Side-chain swaps in an antibody Fv against a Pseudidiomarina N-acetyltransferase

The surface this antibody Fv covered on the Pseudidiomarina N-acetyltransferase consisted mainly of one face of a helix, the short loop leading into it, and the neighbouring strands. All structures and binding effects here were computed, so however plausible they look, none is a measurement.

Target sequence: MQTDLTIRQARAADVPQLEALERNTYALEGYPSALFYQAIAQWPEFTIVATKSNRVLGYLLAAPGTNSELWIMSLLIDSMARGQGIGAVLVKHLINHISQSPSKFKHLKLSVSPTNLAAIALYQKMGFSTQNQIDDFLGPGEPRLIMRY

Starting design: VH: DVQLQESGPSLVKPSQTLSLTCSVTGDSIKNDAWSWIRKFPGNRLEYMGYVLDENFAYYNPSLKSRISITRDTSKNQYYLDLNSVTTEDTATYYCANAVGEYWGQGTLVTVSA VL: DIVLTQSPATLSVTPGNSVSLSCRASQSVGGNLHWYQQKSHESPRLLIKAASIRESGIPSRFSGSGSGTDFTLSINSVETEDFGMYFCQQTKSIPFTFGGGTKLEIK

Co-folded model of the target and the binder:
Amino acid sequence: MQTDLTIRQARAADVPQLEALERNTYALEGYPSALFYQAIAQWPEFTIVATKSNRVLGYLLAAPGTNSELWIMSLLIDSMARGQGIGAVLVKHLINHISQSPSKFKHLKLSVSPTNLAAIALYQKMGFSTQNQIDDFLGPGEPRLIMRY
Amino acid sequence: DVQLQESGPSLVKPSQTLSLTCSVTGDSIKNDAWSWIRKFPGNRLEYMGYVLDENFAYYNPSLKSRISITRDTSKNQYYLDLNSVTTEDTATYYCANAVGEYWGQGTLVTVSA
Amino acid sequence: DIVLTQSPATLSVTPGNSVSLSCRASQSVGGNLHWYQQKSHESPRLLIKAASIRESGIPSRFSGSGSGTDFTLSINSVETEDFGMYFCQQTKSIPFTFGGGTKLEIK
């Protein structure tokens, strides 16, 4: 029986799967489970999961910043689910959500490694353009492109 | 369907600038990052760089002092300029979108006196 | 620079048989490893992205596996149109690099 992809806010029950996605991708450098529990409590509308039959296939985490900015902090797709457009669906869901309250956030931003060509292409296709590069954005020797919607 | 086509000279003298154009049809170049790759005699491939927009281009560090990749969205074209060429720059030059989904047919450029 | 070592340099196979092509990285690239096919007088063609994701339009007999430093491209039941060069590419670290290639030829 084929099931449809569901896009929804994350719940605390999803966190074990989010941690597993982070560990499978980043090992010890992934976001800890505590971050997800906190994000779901503090910004429930900005932790978004893509699921099929309760299996989390990917997620997007965003957080409010200063100056009426919203930042995409993470977009991660299960390796077995990549290449199916799930990343675009998650980003589009966030864009549509914030467009319904345009006075709350002036800018949607993210940082991306200049080597992450697939993510850059995705964000350009979604309407992001570069603002600048910051050489040590995620610490010494970690350059990032800052992109804005 | 997206199509890419390289154009430019097939012969360049040492110390001159190699200038190539990639013409893109089937999509706007604003929607992607666009790269140049070259293949040397002996089947060695080298990633030269990509242009994202007017604010950012990536260049292979080995070429950084000699290379420029730029775009013109009104013509739907992007460009390679490689300064101060030597015979070691003889290669087939390909344009491609940065993720490698679409490639031009390639153009052989010979650097010779 | 991350060096990608492809082996074997040449692989002879009878059509209908299956083969595996190896790409080894000098340091971890995570899953940032891609496979290209290039036939004589053609441009490269992306087969597999991100180690294991088959590009749209690529036959299911092609598959990729591996992570970190050791990667494999598998071709089940090789067909005559599959002969040519195969390159791996890493996009983890600047500069992006390609392997030296494996030539797949008829036995």

Binder residues are marked HC (heavy chain) or LC (light chain), and unmarked residues belong to the target. Numbering runs sequentially along each chain, without an antibody scheme.

In the starting model, CDR-H3 rested on helix residues L117 and A118, while CDR-H1 reached Q124 farther along. CDR-H2 stretched from P114 across the helix to strand residues T130, Q133 and L145. CDR-L3 covered T115 and L117.

Trial 1 was HC D32N in CDR-H1, where the aspartate only grazed A121 and Q124. This binder was predicted to bind more strongly than the starting design. HC N32 made a backbone hydrogen bond with Q124, while the one between LC K92 and T115 disappeared. An amide keeps roughly the shape of aspartate without the charge, which may have made it easier to settle against the helix. The swap was carried forward.

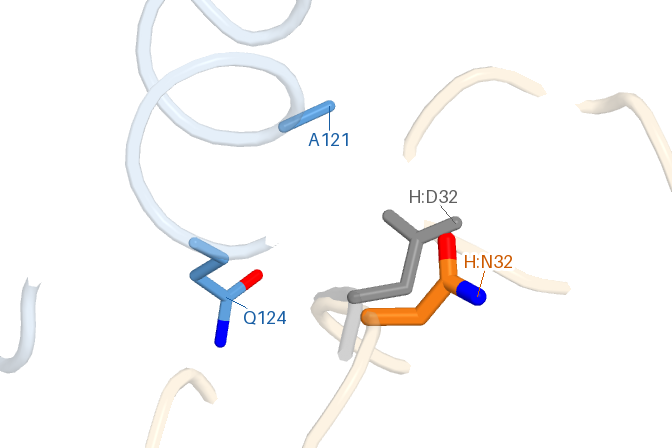
HC D32N near target A121 and Q124, with the old side chain in gray, the new one in orange and target residues in blue. Dashes in these pictures mark polar contacts in a single prediction; only those that persist from model to model count as bonds in the text.

Trial 2 combined HC A98L and HC E101W in CDR-H3. The alanine sat against L117, and the glutamate brushed K125. The computed result was much weaker binding, and the pair was dropped. No reliable bound arrangement emerged. Both swaps added bulk beside the helix, so crowding was a reasonable guess, but either could have been responsible.

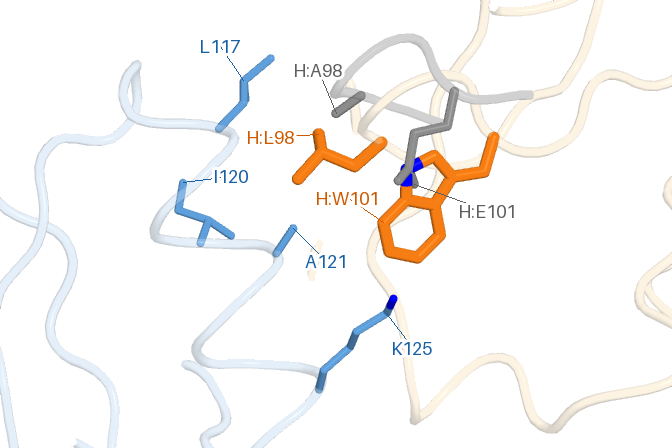
HC A98L and HC E101W with target L117, I120, A121 and K125.

Trial 3 was HC Y50K in CDR-H2. The tyrosine lay against L117 and hydrogen-bonded to the P114 backbone. Here the swap sharply lowered predicted binding, so the tyrosine stayed. The complex could not be modelled with confidence. Lysine probably could not reproduce both the ring's packing and the hydroxyl's placement, and it would have brought a charge up to a nonpolar surface.

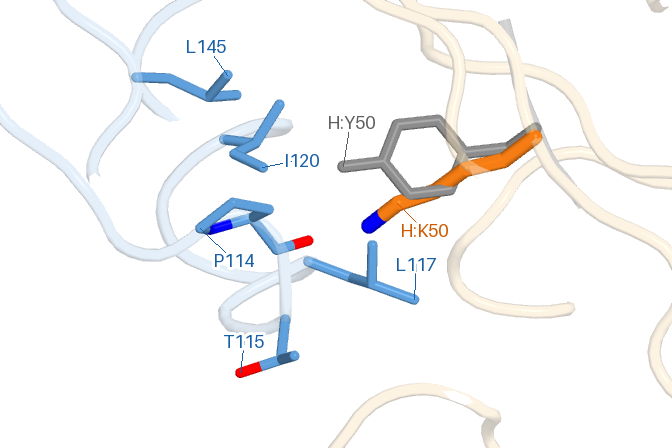
HC Y50K laid onto the earlier design's pose, with target P114, T115, L117, I120 and L145.

Trial 4 was HC N31Y, at a CDR-H1 position in faint contact with Q124 and K125. In the modelled complex, this swap reduced affinity, and it was not kept. The ring only skimmed Q124. LC K92 regained its bond to T115, but HC A33 lost its backbone hydrogen bond with Q124 and HC F56 came off P114. The large side chain may have shifted the binder without finding useful packing of its own.

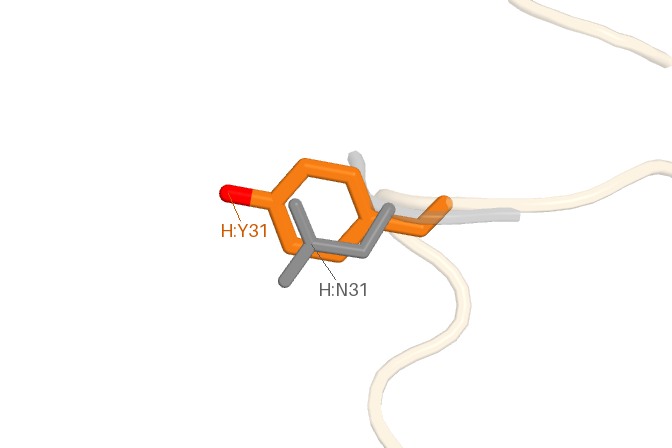
HC N31Y, with no target residue close enough to be drawn.

Trial 5 was LC I53Q in CDR-L2, where isoleucine leaned on R82, away from the main patch. Against the running best, predicted binding was about equivalent, and the swap was left out. Glutamine leaned on R82 too, suggesting that this outlying contact accepted polar and nonpolar side chains alike.

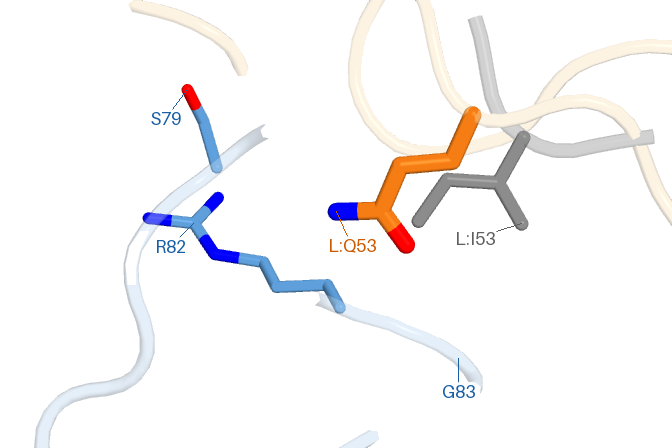
LC I53Q with target S79, R82 and G83.

Trial 6 paired HC N32L with HC F56T. The asparagine had its backbone bond with Q124, and the phenylalanine, in CDR-H2, covered P114 and L145. This binder was expected to bind about as strongly as the running best, which stayed in place. Both new side chains made only glancing contact, and HC L52 lost its packing on Q124. However, HC Y58 now rested on Q133 and hydrogen-bonded to it, and LC K92 bonded to T115 again. Those gains may have offset the losses.

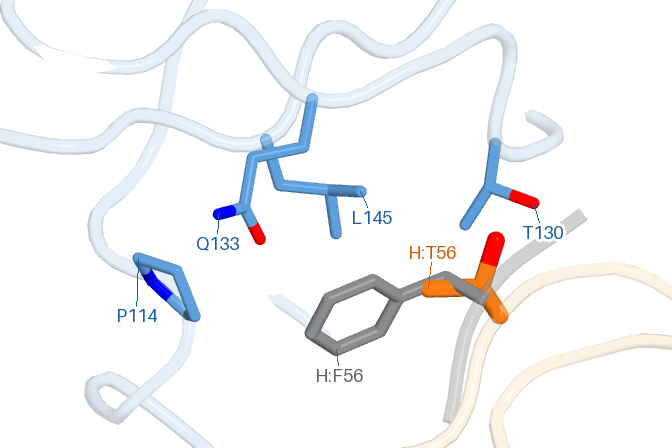
HC F56T with target P114, T130, Q133 and L145.

Trial 7 combined HC L52F and HC E101R. The CDR-H2 leucine nestled against I120 and Q124, with a backbone hydrogen bond to the latter, while the glutamate just reached K125. The calculation gave far weaker binding, and neither swap survived. There was no trustworthy pose to inspect. Phenylalanine may have been too large for its spot, or arginine may have been repelled by K125.

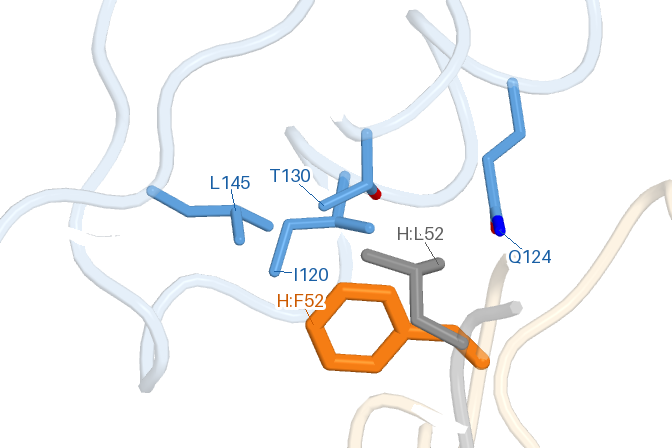
HC L52F with target I120, Q124, T130 and L145.

Trial 8 was HC A33P with HC F56Y. The CDR-H1 alanine had a backbone hydrogen bond with Q124, and the phenylalanine still lay on P114 and L145. Here the pair raised predicted binding and became the running best. HC P33 pressed against A121, while HC Y56 packed against T130 and L145 and hydrogen-bonded to Q133. The backbone bonds from HC positions 32 and 33 to Q124 were both gone. Proline may have stiffened the loop while offering the helix a nonpolar surface, and tyrosine suited a strand patch of mixed polarity, but their contributions could not be separated.

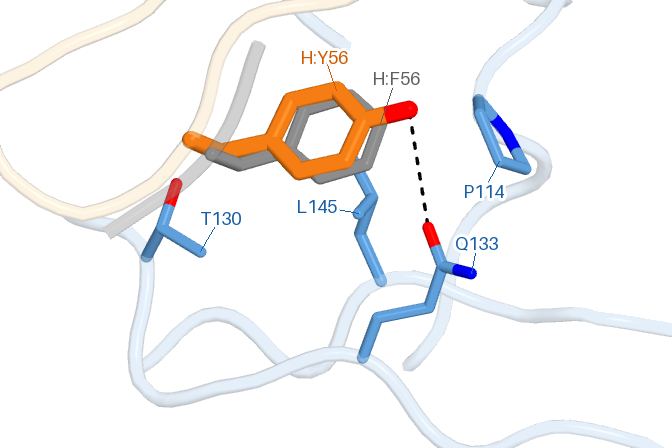
HC F56Y with target P114, T130, Q133 and L145.

Trial 9 joined HC Y50M to HC V99I. Both original residues touched L117, and the tyrosine also bonded to the P114 backbone. For the complex, this variant was computed to reduce affinity, and it was set aside. Both replacements still met L117, but methionine had no hydroxyl for P114, and HC D53 and HC N55 lost their hydrogen bonds to the T130 backbone. Gains at Q124, N132 and P114 apparently did not compensate. As in trial 3, losing the tyrosine was a likely cause, although HC V99I could have contributed.

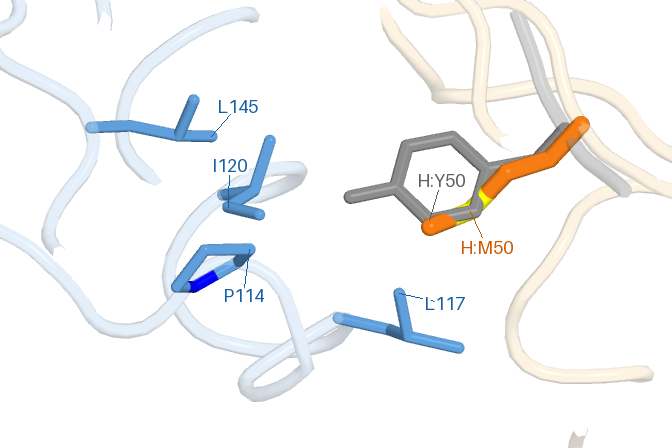
HC Y50M with target P114, L117, I120 and L145.

Trial 10 was HC N55H with LC F96L. The CDR-H2 asparagine touched T130 and hydrogen-bonded to its backbone, and the CDR-L3 phenylalanine covered T115 and L117. Compared with the running best, the prediction was roughly level, so the pair was not adopted. Histidine kept the T130 contact without the bond, and leucine covered the same residues as the ring had. Backbone hydrogen bonds from HC N32 to Q124, and from LC T91 and LC K92 to T115, may have made up the difference.

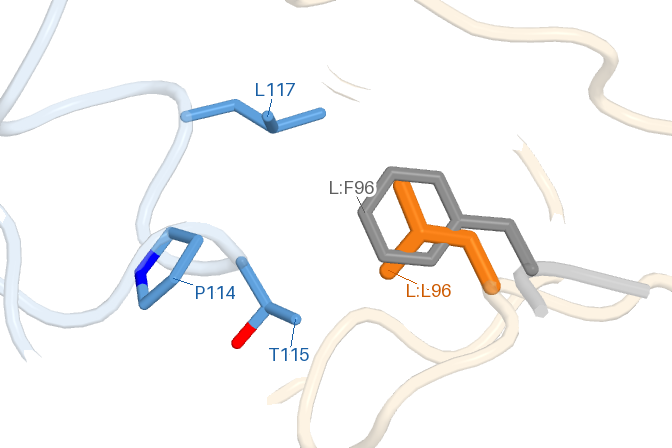
LC F96L with target P114, T115 and L117.

Trial 11 was HC L52E, replacing the leucine that sat against I120 and Q124. This binder was predicted to bind far more weakly than the running best and was discarded. It yielded no dependable model of the complex. Stripping water from a carboxylate to place it beside I120 would probably have been costly.

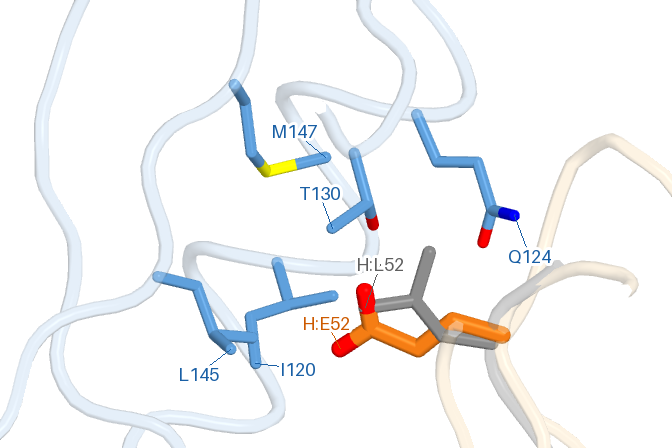
HC L52E laid onto the earlier design's pose, with target I120, Q124, T130, L145 and M147.

Trial 12 combined HC Y56P and LC I53L. The tyrosine lay on T130 and L145 and bonded to Q133, while the isoleucine by now hardly reached R82. Computed binding was essentially unaltered, and the running best stood. Proline had no lasting contact with the target, and LC L53 only brushed R82 and G83. HC N55 left T130, and HC L52 lost its bond with Q124. Meanwhile HC L52 picked up T130 and L145, and HC Y58 picked up P114, so neighbours seemed to cover for the missing ring.

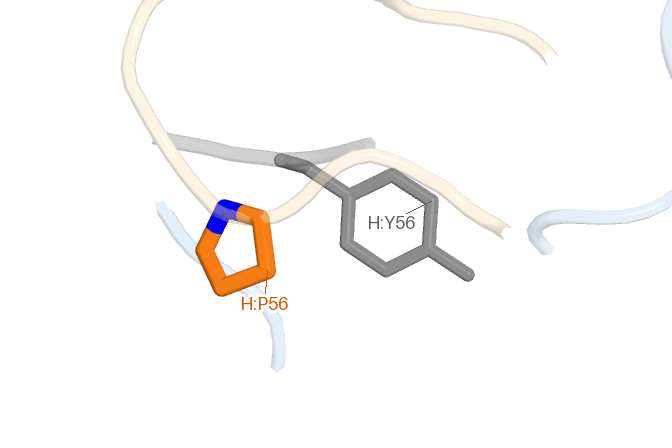
HC Y56P, with the old binder laid onto the new pose and no target residue close enough to be drawn.

Trial 13 paired HC P33V with HC Y56P, replacing the proline on A121 and the tyrosine on T130, Q133 and L145. Here the swaps lowered predicted binding by a large margin and were dropped. HC P56 again had no stable contact, yet valine touched I120 and A121 and made a backbone bond with Q124, and LC K92 bonded to T115. The contacts did not explain so large a fall. Since HC Y56P had been tolerated in trial 12, the loss of HC P33 was the main suspect, perhaps only in this combination.

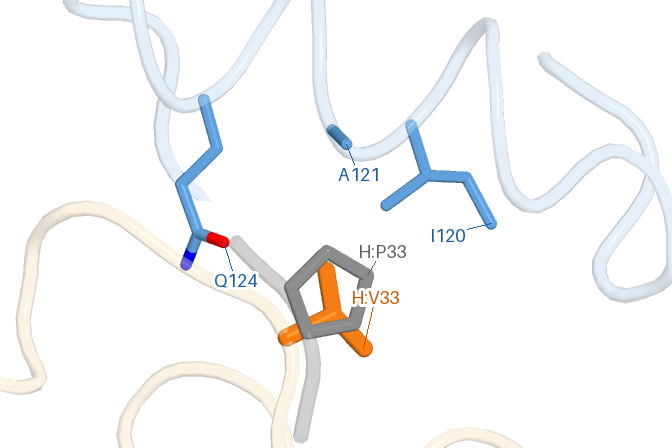
HC P33V with target I120, A121 and Q124.

Trial 14 was LC F96Y, adding a hydroxyl to the ring that covered T115 and L117. In the modelled complex, this swap greatly reduced affinity, so phenylalanine stayed. Tyrosine kept both contacts and added a hydrogen bond to the T115 backbone, while HC N55 lost its packing on T130. That hardly accounted for the result. Possibly the hydroxyl was awkward to bury in a spot that had accepted phenylalanine and leucine.

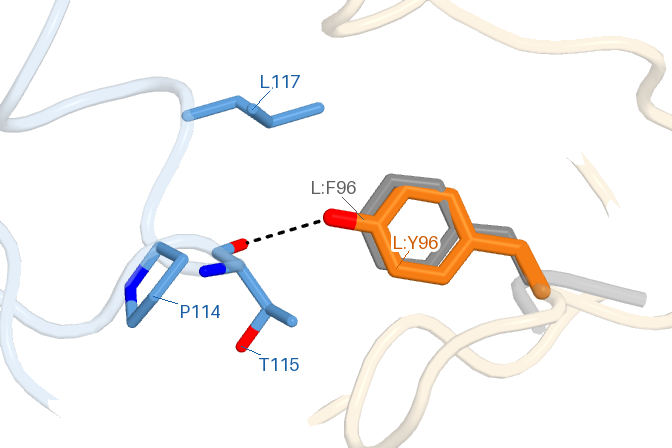
LC F96Y with target P114, T115 and L117.

Trial 15 was HC A98G with LC I94L. The alanine touched L117, and the CDR-L3 isoleucine touched T115. Against the running best, the pair was predicted to be stronger, and both swaps were carried forward. Glycine made only marginal contact with L117, but HC P33 now packed against that residue, and LC L94 reached P114 as well as T115. Removing a methyl may have let the helix sit closer, and leucine's different branching may have fitted the loop better. Neither was tested alone.

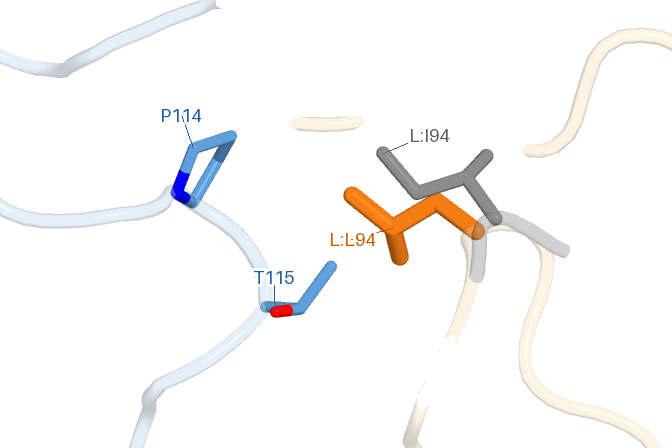
LC I94L with target P114 and T115.

Trial 16 was HC L52V. At this point the leucine packed against I120 and had its backbone hydrogen bond with Q124. This binder was predicted to bind more strongly than the running best and replaced it. Valine kept those interactions and also packed against Q124 and T130. Being shorter but still nonpolar, it probably fitted more snugly where helix met strand, a reading consistent with the phenylalanine and glutamate variants.

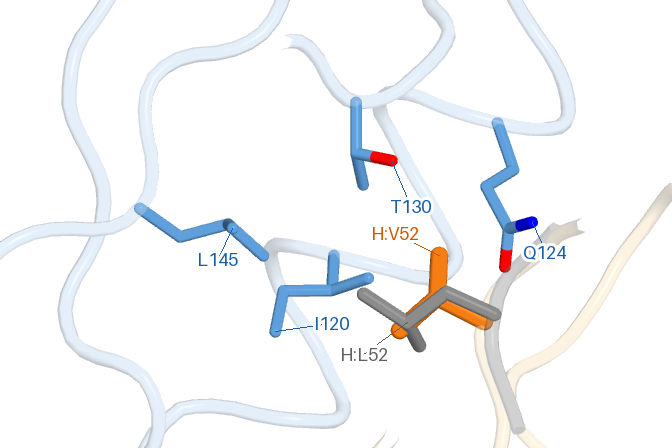
HC L52V with target I120, Q124, T130 and L145.

Trial 17 combined HC N31H and HC N55K. The first asparagine now rested on K125, and the second touched T130 and bonded to its backbone. Computed binding was about unchanged, and the pair was not kept. Histidine stayed on K125 and added a backbone hydrogen bond with it, whereas lysine gave up T130 and brought its positive charge near R148. A gain and a loss may have cancelled.

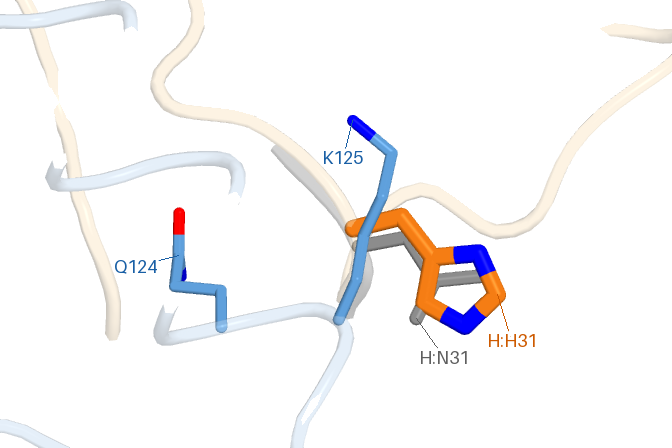
HC N31H with target Q124 and K125.

The overall best was the design from trial 16, carrying HC D32N, HC A33P, HC L52V, HC F56Y, HC A98G and LC I94L. It was predicted to bind far better than the starting design, and its interface was modelled with confidence.

Final design: VH: DVQLQESGPSLVKPSQTLSLTCSVTGDSIKNNPWSWIRKFPGNRLEYMGYVVDENYAYYNPSLKSRISITRDTSKNQYYLDLNSVTTEDTATYYCANGVGEYWGQGTLVTVSA VL: DIVLTQSPATLSVTPGNSVSLSCRASQSVGGNLHWYQQKSHESPRLLIKAASIRESGIPSRFSGSGSGTDFTLSINSVETEDFGMYFCQQTKSLPFTFGGGTKLEIK

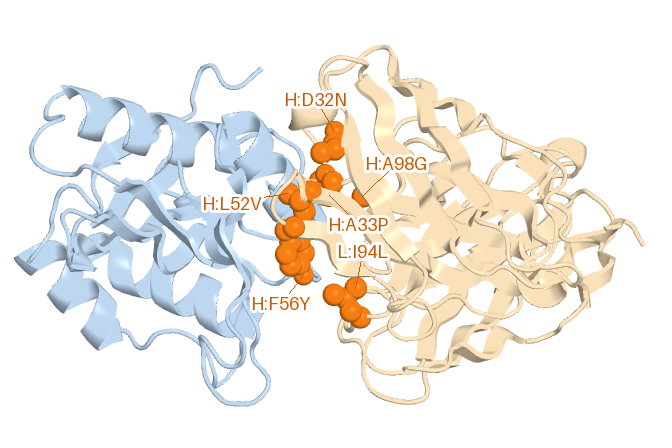
The whole final complex, with the target in pale blue, the binder in pale orange and side chains that differ from the start as orange spheres.

For this target, the predictions favored close nonpolar packing on the helix, with hydrogen bonds around it. L117 was the hub, surrounded by HC P33, HC Y50, HC V99 and LC F96. The preferred side chains were tyrosine at HC 50, whose hydroxyl could reach the P114 backbone, a compact nonpolar residue at HC 52 beside I120, and a nonpolar one at LC 96. Proline at HC 33, glycine at HC 98 and leucine at LC 94 were favored too, though only as parts of pairs, and asparagine was preferred to aspartate at HC 32.

On the strands, HC D53 and HC N55 hydrogen-bonded to T130, and HC Y56 bonded to Q133 while covering L145. HC 55 and HC 56 appeared more forgiving than the core, as did the outlying LC 53. The predictions argued against lysine at HC 50, glutamate at HC 52, and tyrosine at HC 31 or LC 96, and less directly against extra bulk at HC 52, HC 98 or HC 101. An added hydrogen bond did not reliably improve predicted binding, and fit against the helix seemed the better guide.